Interviewer: The target is a bacterial protein containing a pyrroline-5-carboxylate reductase dimerization domain.

Target sequence: SYDDATLLKDADYVFLGTKPHDFETVAKRIRPYIQDNNRFISIMAGLPIDYIKQQLEVNQPVARIMPNTNAQVGHSVTGISFSNNFGPTAKQEVIDLVNAFGSVIEVDESHLHQVTAITGSGPAFLYHVFEQYVKAGTNLGLEKRQVEESIRNLIIGTSKMIERSDLSMEQ

Starting minibinder: DDDDEPPLLVIKRNPDDDGDDDDDDDSITATQVTYDKDGNMTATTYTASQALDALDDDDASAVAKLFAILVLYALNN

How does this design sit?

Designer: Every structure and outcome here is computed, with binding predicted from a model's rating of the interface and never measured. The binder's first strand pairs with the target's backbone from D12 to T18. Its other strands cover target Y2 and L7, while its second helix lies against target F15, I43, L97 and F101.

Interviewer: What do the binder replacements I69F and L72A do?

Designer: They are predicted to be neutral, so the start remains the incumbent. Binder I69 touches target F101, whereas F69 finds no stable partner, and position 72 has none either way. That lost contact seems dispensable here.

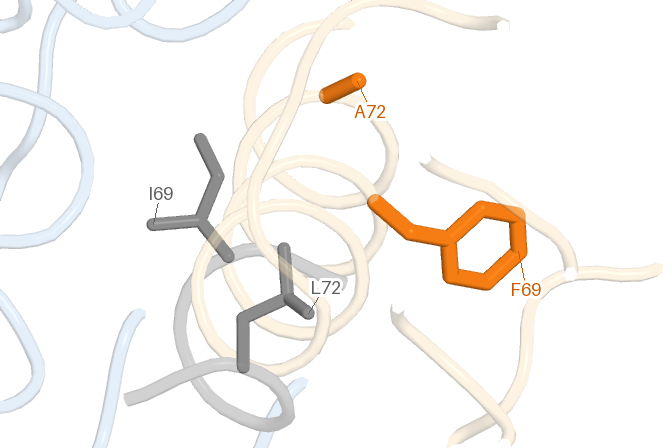
I69F and L72A, with the old binder overlaid on the new pose and no target residue near enough to draw; close-ups show old side chains gray, new ones orange and target residues blue. Each close-up shows one of several predicted models, with close polar atoms joined by dashes; the description keeps to bonds found in a majority of the models.

Interviewer: What about P6R, I11N and M41Q?

Designer: This variant is inferior by the score, and its pose is unreliable. In the incumbent, P6 grazes target G17 and T18, I11 rests on target F15, and M41 lies over target Y2, D3 and D4. Making these positions polar may weaken packing, but no single replacement can be blamed.

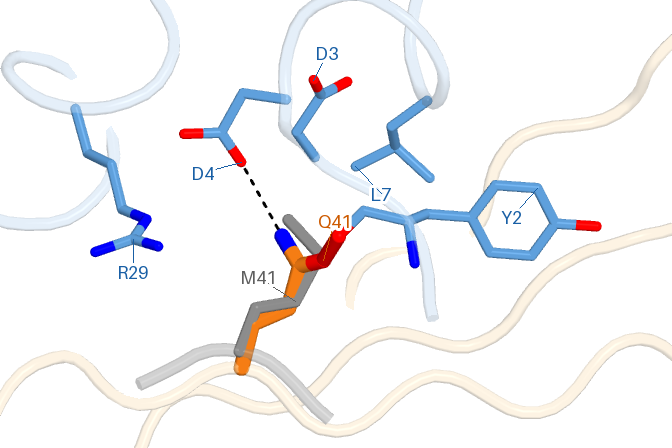
M41Q beside target Y2, D3, D4, L7 and R29.

Interviewer: And I11L with Y73Q?

Designer: The calculation has no preference. L11 keeps the backbone hydrogen bonds to target D12 and Y13, while its side chain moves from target F15 to Y13. Q73 loses the tyrosine's contacts with target D96, L97 and A100. New packing by binder F67, V71 and L75 may compensate.

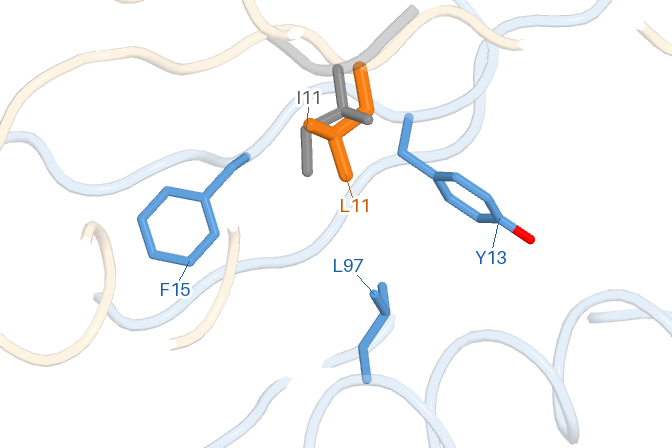
I11L with target Y13, F15 and L97.

Interviewer: How do V10P and R13M fare?

Designer: They are expected to hurt badly, and no dependable pose emerges. Binder V10 normally sits against target L7, A11 and V14, and R13 bonds through its backbone to target D12. Proline lacks an amide hydrogen and suits strands poorly, making it a plausible but unproven culprit.

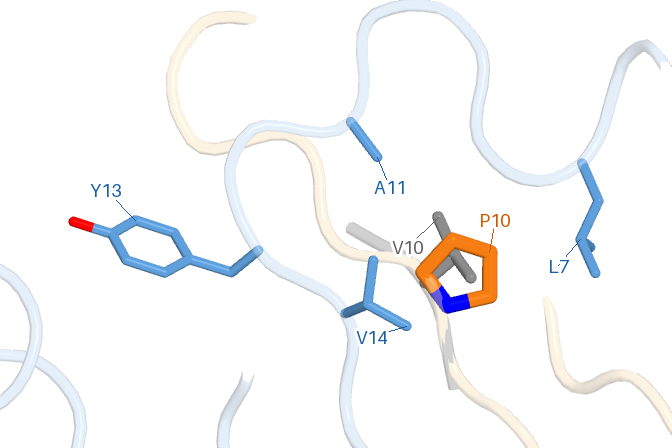
V10P among target L7, A11, Y13 and V14.

Interviewer: Suppose we take I11V, L66I and Y73L.

Designer: The variant is level with the incumbent. V11 preserves both the strand pairing and the contact with target F15. I66 lets go of target I43 and P67, and L73 of target D96, L97 and A100. These helix contacts apparently contribute little at this stage.

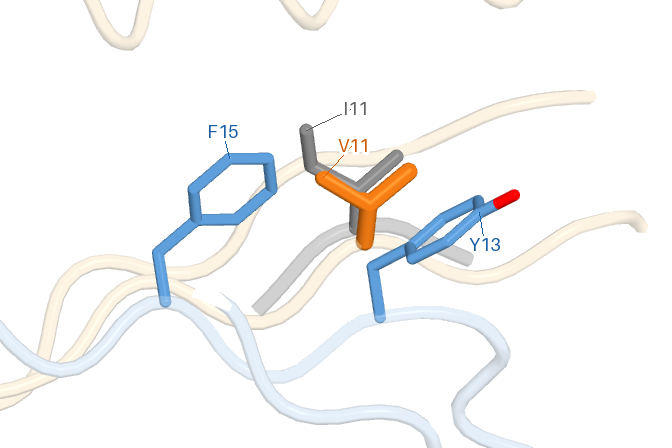
I11V next to target Y13 and F15.

Interviewer: What does L70R do alone?

Designer: It is favored by the calculation and gives a new incumbent. On the binder's helix, leucine touches target F15 and L97, while arginine lies against target A100 and F101. Its long aliphatic stem can cover nonpolar surface, though the contacts don't make the advantage obvious.

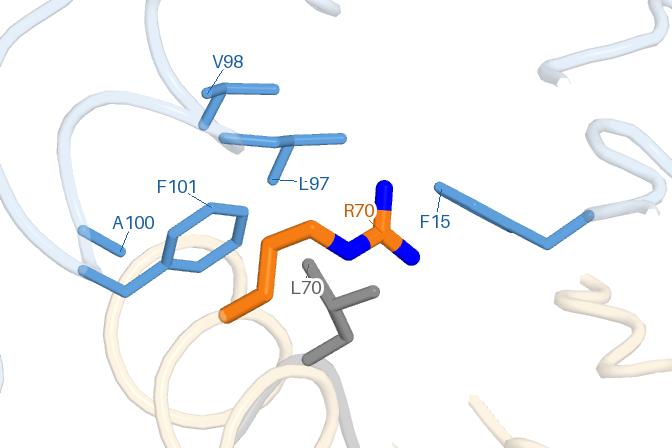
L70R with target F15, L97, V98, A100 and F101.

Interviewer: Then P7A, T31I and I69K?

Designer: Together they are predicted to be beneficial, and all are carried forward. A7 retains the backbone bonds to target G17 and T18 but loses proline's packing against T18. I31 covers target Y2 and L7 as threonine does, perhaps suiting them better because it is nonpolar. Position 69 has no lasting contact just before or after the change. The credit can't be divided.

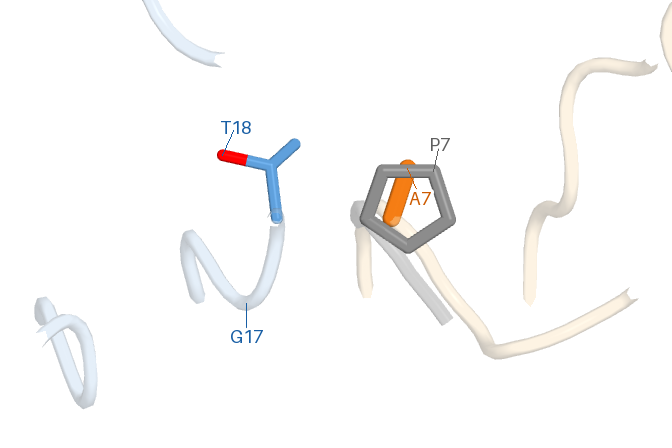
P7A alongside target G17 and T18.

Interviewer: What happens with R70L, which restores the original residue?

Designer: It is far superior by the score and becomes the incumbent. By this point, R70 sits at target G17, T18 and I43, hydrogen bonding to the backbone. With leucine the pose shifts, and the side chain nestles among target F15, L97 and F101, a natural hydrophobic match. Binder L8 also regains target V26. Since the opposite swap is favored earlier, the preference seems to depend on the surrounding sequence and pose.

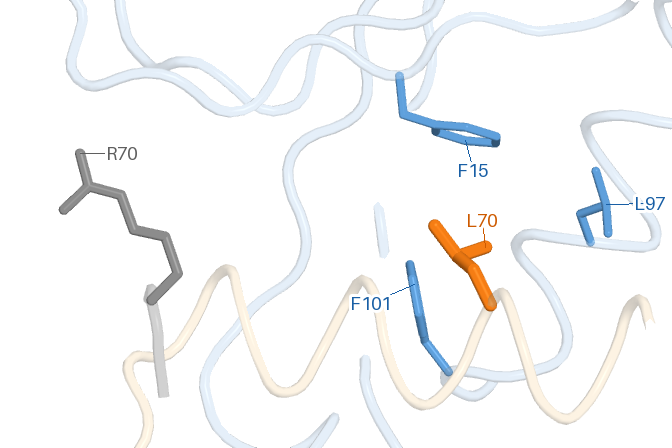
R70L with target F15, L97 and F101, the old binder overlaid on the new pose.

Interviewer: And I31V?

Designer: No real change is predicted, so isoleucine stays. Valine covers the same target residues, Y2 and L7, suggesting that the extra carbon matters little on this strand.

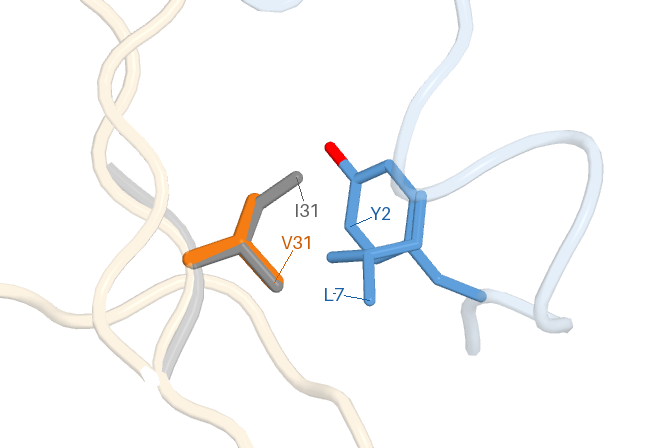
I31V against target Y2 and L7.

Interviewer: How about L9V?

Designer: The calculation strongly disfavors it. V9 still pairs with the backbone of target F15 but no longer packs against that residue. Neighboring binder L8 also loses target V26 and I30. Valine generally suits strands, but here it is probably too short to maintain the fit.

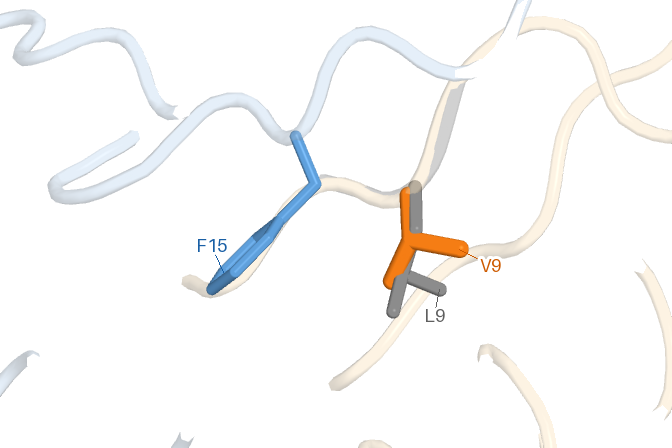
L9V beside target F15.

Interviewer: What of V33T, A43K and K69H?

Designer: That combination is expected to hurt. T33 still touches target L7, though with a more polar side chain. K43 forms a salt bridge with target D4, but loses alanine's backbone pairing with target Y2 and approaches the like charge of target R29. H69 keeps target F101 while giving up A71 and Q72, which K69 reaches in the incumbent. Any of these costs might outweigh the salt bridge.

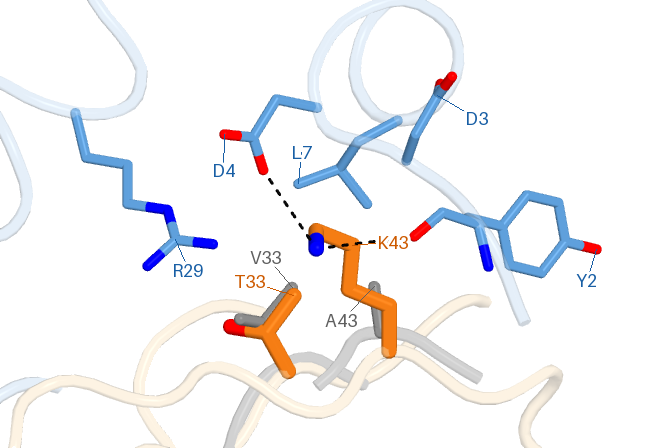
A43K and V33T near target Y2, D3, D4, L7 and R29.

Interviewer: And L9N, V10I and L70T?

Designer: The predicted effect is severely deleterious. N9 keeps its contacts with target F15, but puts a polar amide against the ring. I10 still meets target L7 and V14 and adds A11. T70 only brushes target F15 and abandons L97 and F101. I suspect the loss of leucine at positions 9 and 70, although neither is isolated here.

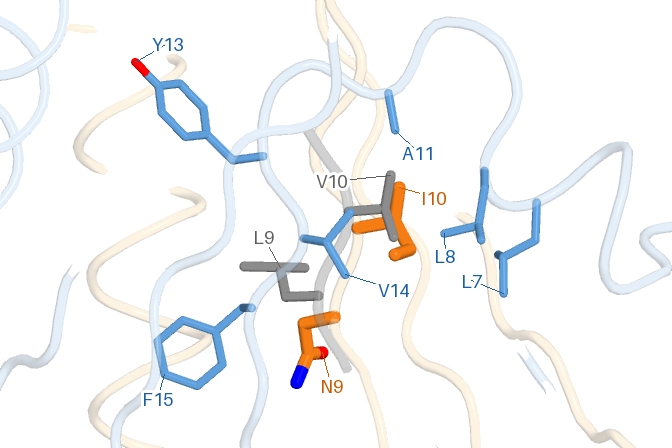
V10I and L9N with target L7, L8, A11, Y13, V14 and F15.

Interviewer: Where do L8M and F67N land?

Designer: They are inferior to the incumbent by the score. Binder M8 keeps target L16 and I30 and exchanges V26 for V14. Binder F67 lies against target F15 and I43, whereas N67 holds neither. Removing that aromatic cover could explain the decline, but the methionine may contribute.

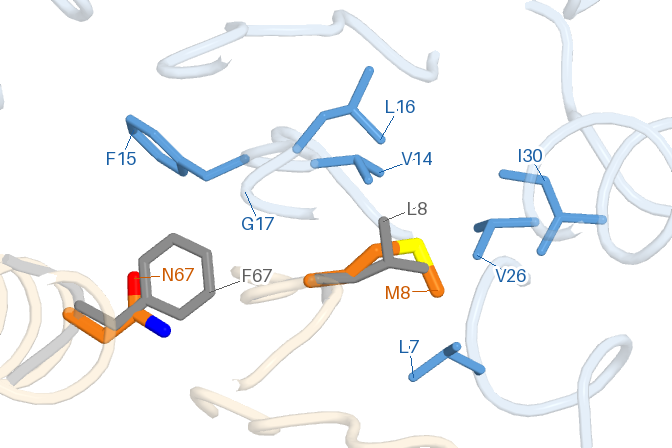
L8M and F67N with target L7, V14, F15, L16, G17, V26 and I30.

Interviewer: What about V10I, R13F and L70M?

Designer: These are predicted to be neutral. I10 adds a contact with target L8, and F13 keeps the backbone bond to target D12 while leaning on D12 and Y13. M70 spans target F15, L97 and F101 just as leucine does. This suggests that a similarly sized hydrophobic residue can serve there.

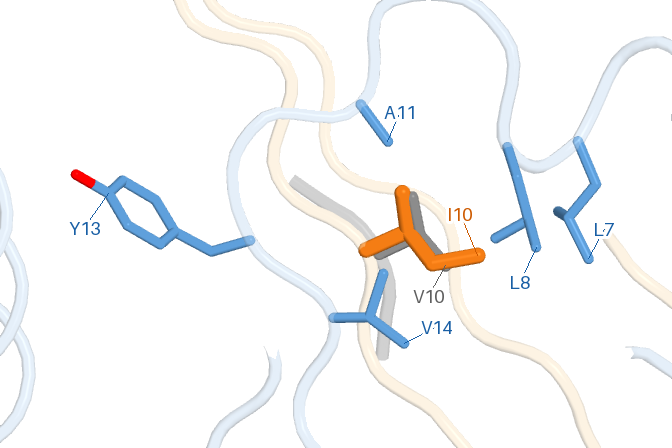
V10I surrounded by target L7, L8, A11, Y13 and V14.

Interviewer: And V63A, L66A and A74K?

Designer: The variant is heavily disfavored, and the pose moves. A63 leaves target G17 and I43 and barely reaches L97. A66 loses target I43, P67 and F101. K74, replacing an alanine that grazes target L97, ends up at target G17 and I43. Shrinking the helix's hydrophobic face while adding a long charged residue may unseat it.

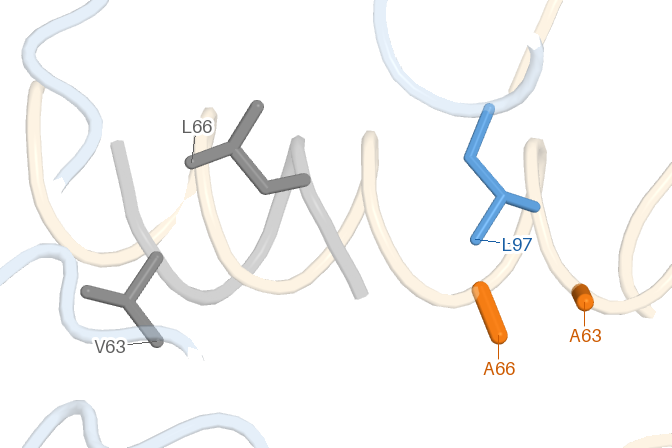
L66A and V63A with target L97, the old binder overlaid on the new pose.

Interviewer: What does A43G do?

Designer: It is expected neither to help nor to hurt. Glycine keeps the backbone pairing with target Y2 and loses the side-chain packing, so the methyl group appears optional.

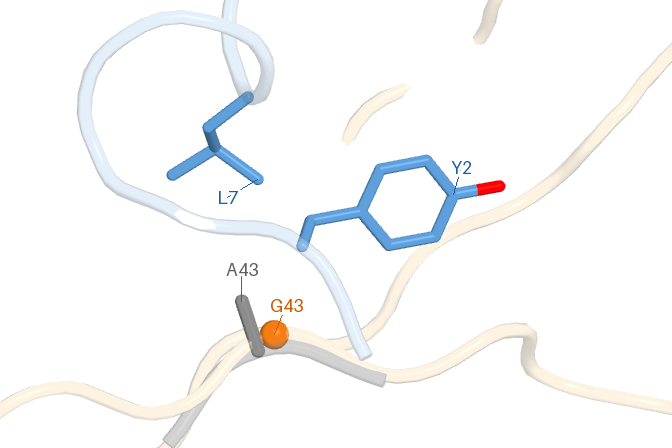
A43G near target Y2 and L7.

Interviewer: And V63T?

Designer: The score is essentially unchanged, and valine stays. Threonine has a similar branched shape and still touches target I43, though not G17. This helix position seems to tolerate a hydroxyl.

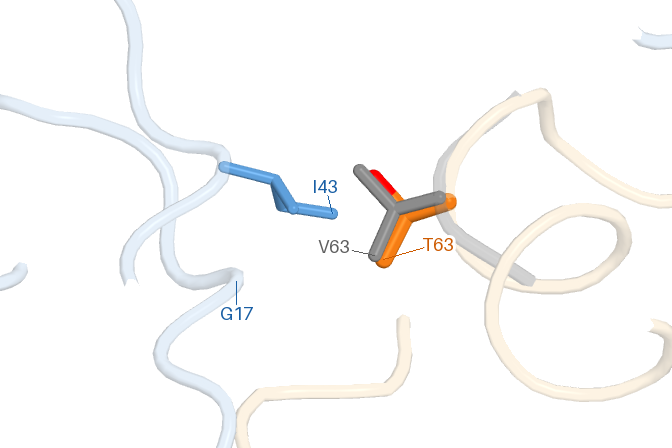
V63T beside target G17 and I43.

Interviewer: How do D2L and Y73H compare with the incumbent?

Designer: They are expected to help, and both are kept. Binder D2 has no stable partner, while L2 rests on target D22. Nearby, binder D1 gains a backbone bond to D22, and binder D3 a salt bridge with target K19. Removing a negative charge may let this loop approach D22. H73 keeps target L97 and A100 and bonds to the backbone of target D96. Either replacement could be responsible.

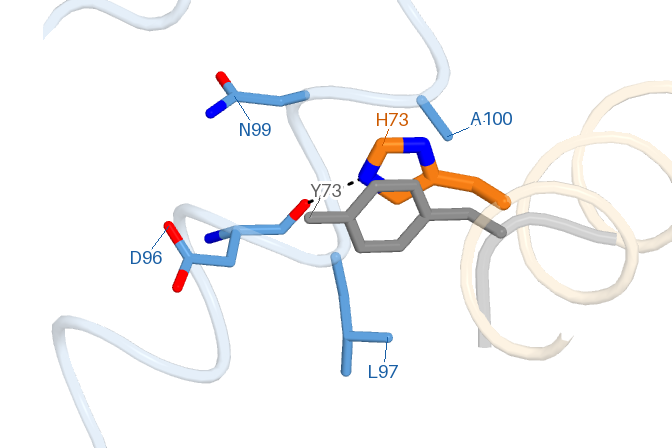
Y73H with target D96, L97, N99 and A100.

Interviewer: Which design is best overall?

Designer: This incumbent, which carries D2L, P7A, T31I, I69K and Y73H. It is far superior to the start by the score, and its modelled interface is confident.

Its sequence: DLDDEPALLVIKRNPDDDGDDDDDDDSITAIQVTYDKDGNMTATTYTASQALDALDDDDASAVAKLFAKLVLHALNN

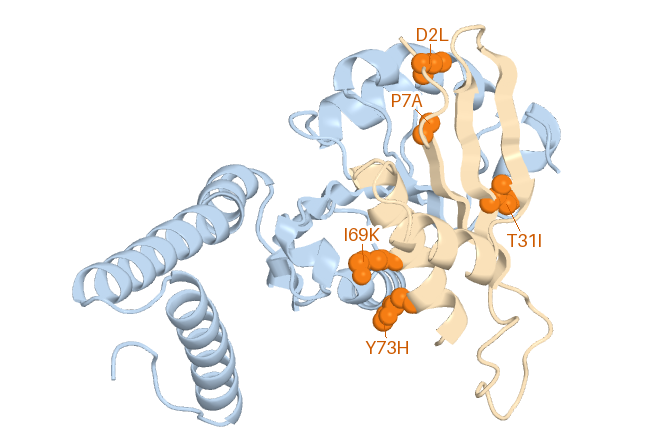
The final complex, with the target pale blue, the binder pale orange and side chains that differ from the start as orange spheres.

Interviewer: So what does this target want from a binder?

Designer: The predictions favor an unbroken strand at binder positions 7 to 13, paired with target D12 to T18. Leucine at 9 has the clearest support, with hydrophobic neighbors at 8, 10 and 11. On the other strands, they favor isoleucine or valine at 31 over target Y2 and L7, and a small residue at 43 that preserves backbone pairing.

On the helix, the final pose favors leucine or methionine at 70 against target F15, L97 and F101. V63, L66 and F67 extend that cover, though their support comes from grouped replacements, as does that for L2, A7, K69 and H73. The calculations argue against valine at 9 and, less certainly, against proline in the pairing strand, small or polar residues at the center of the helix's hydrophobic face, and a salt bridge gained at the cost of backbone pairing.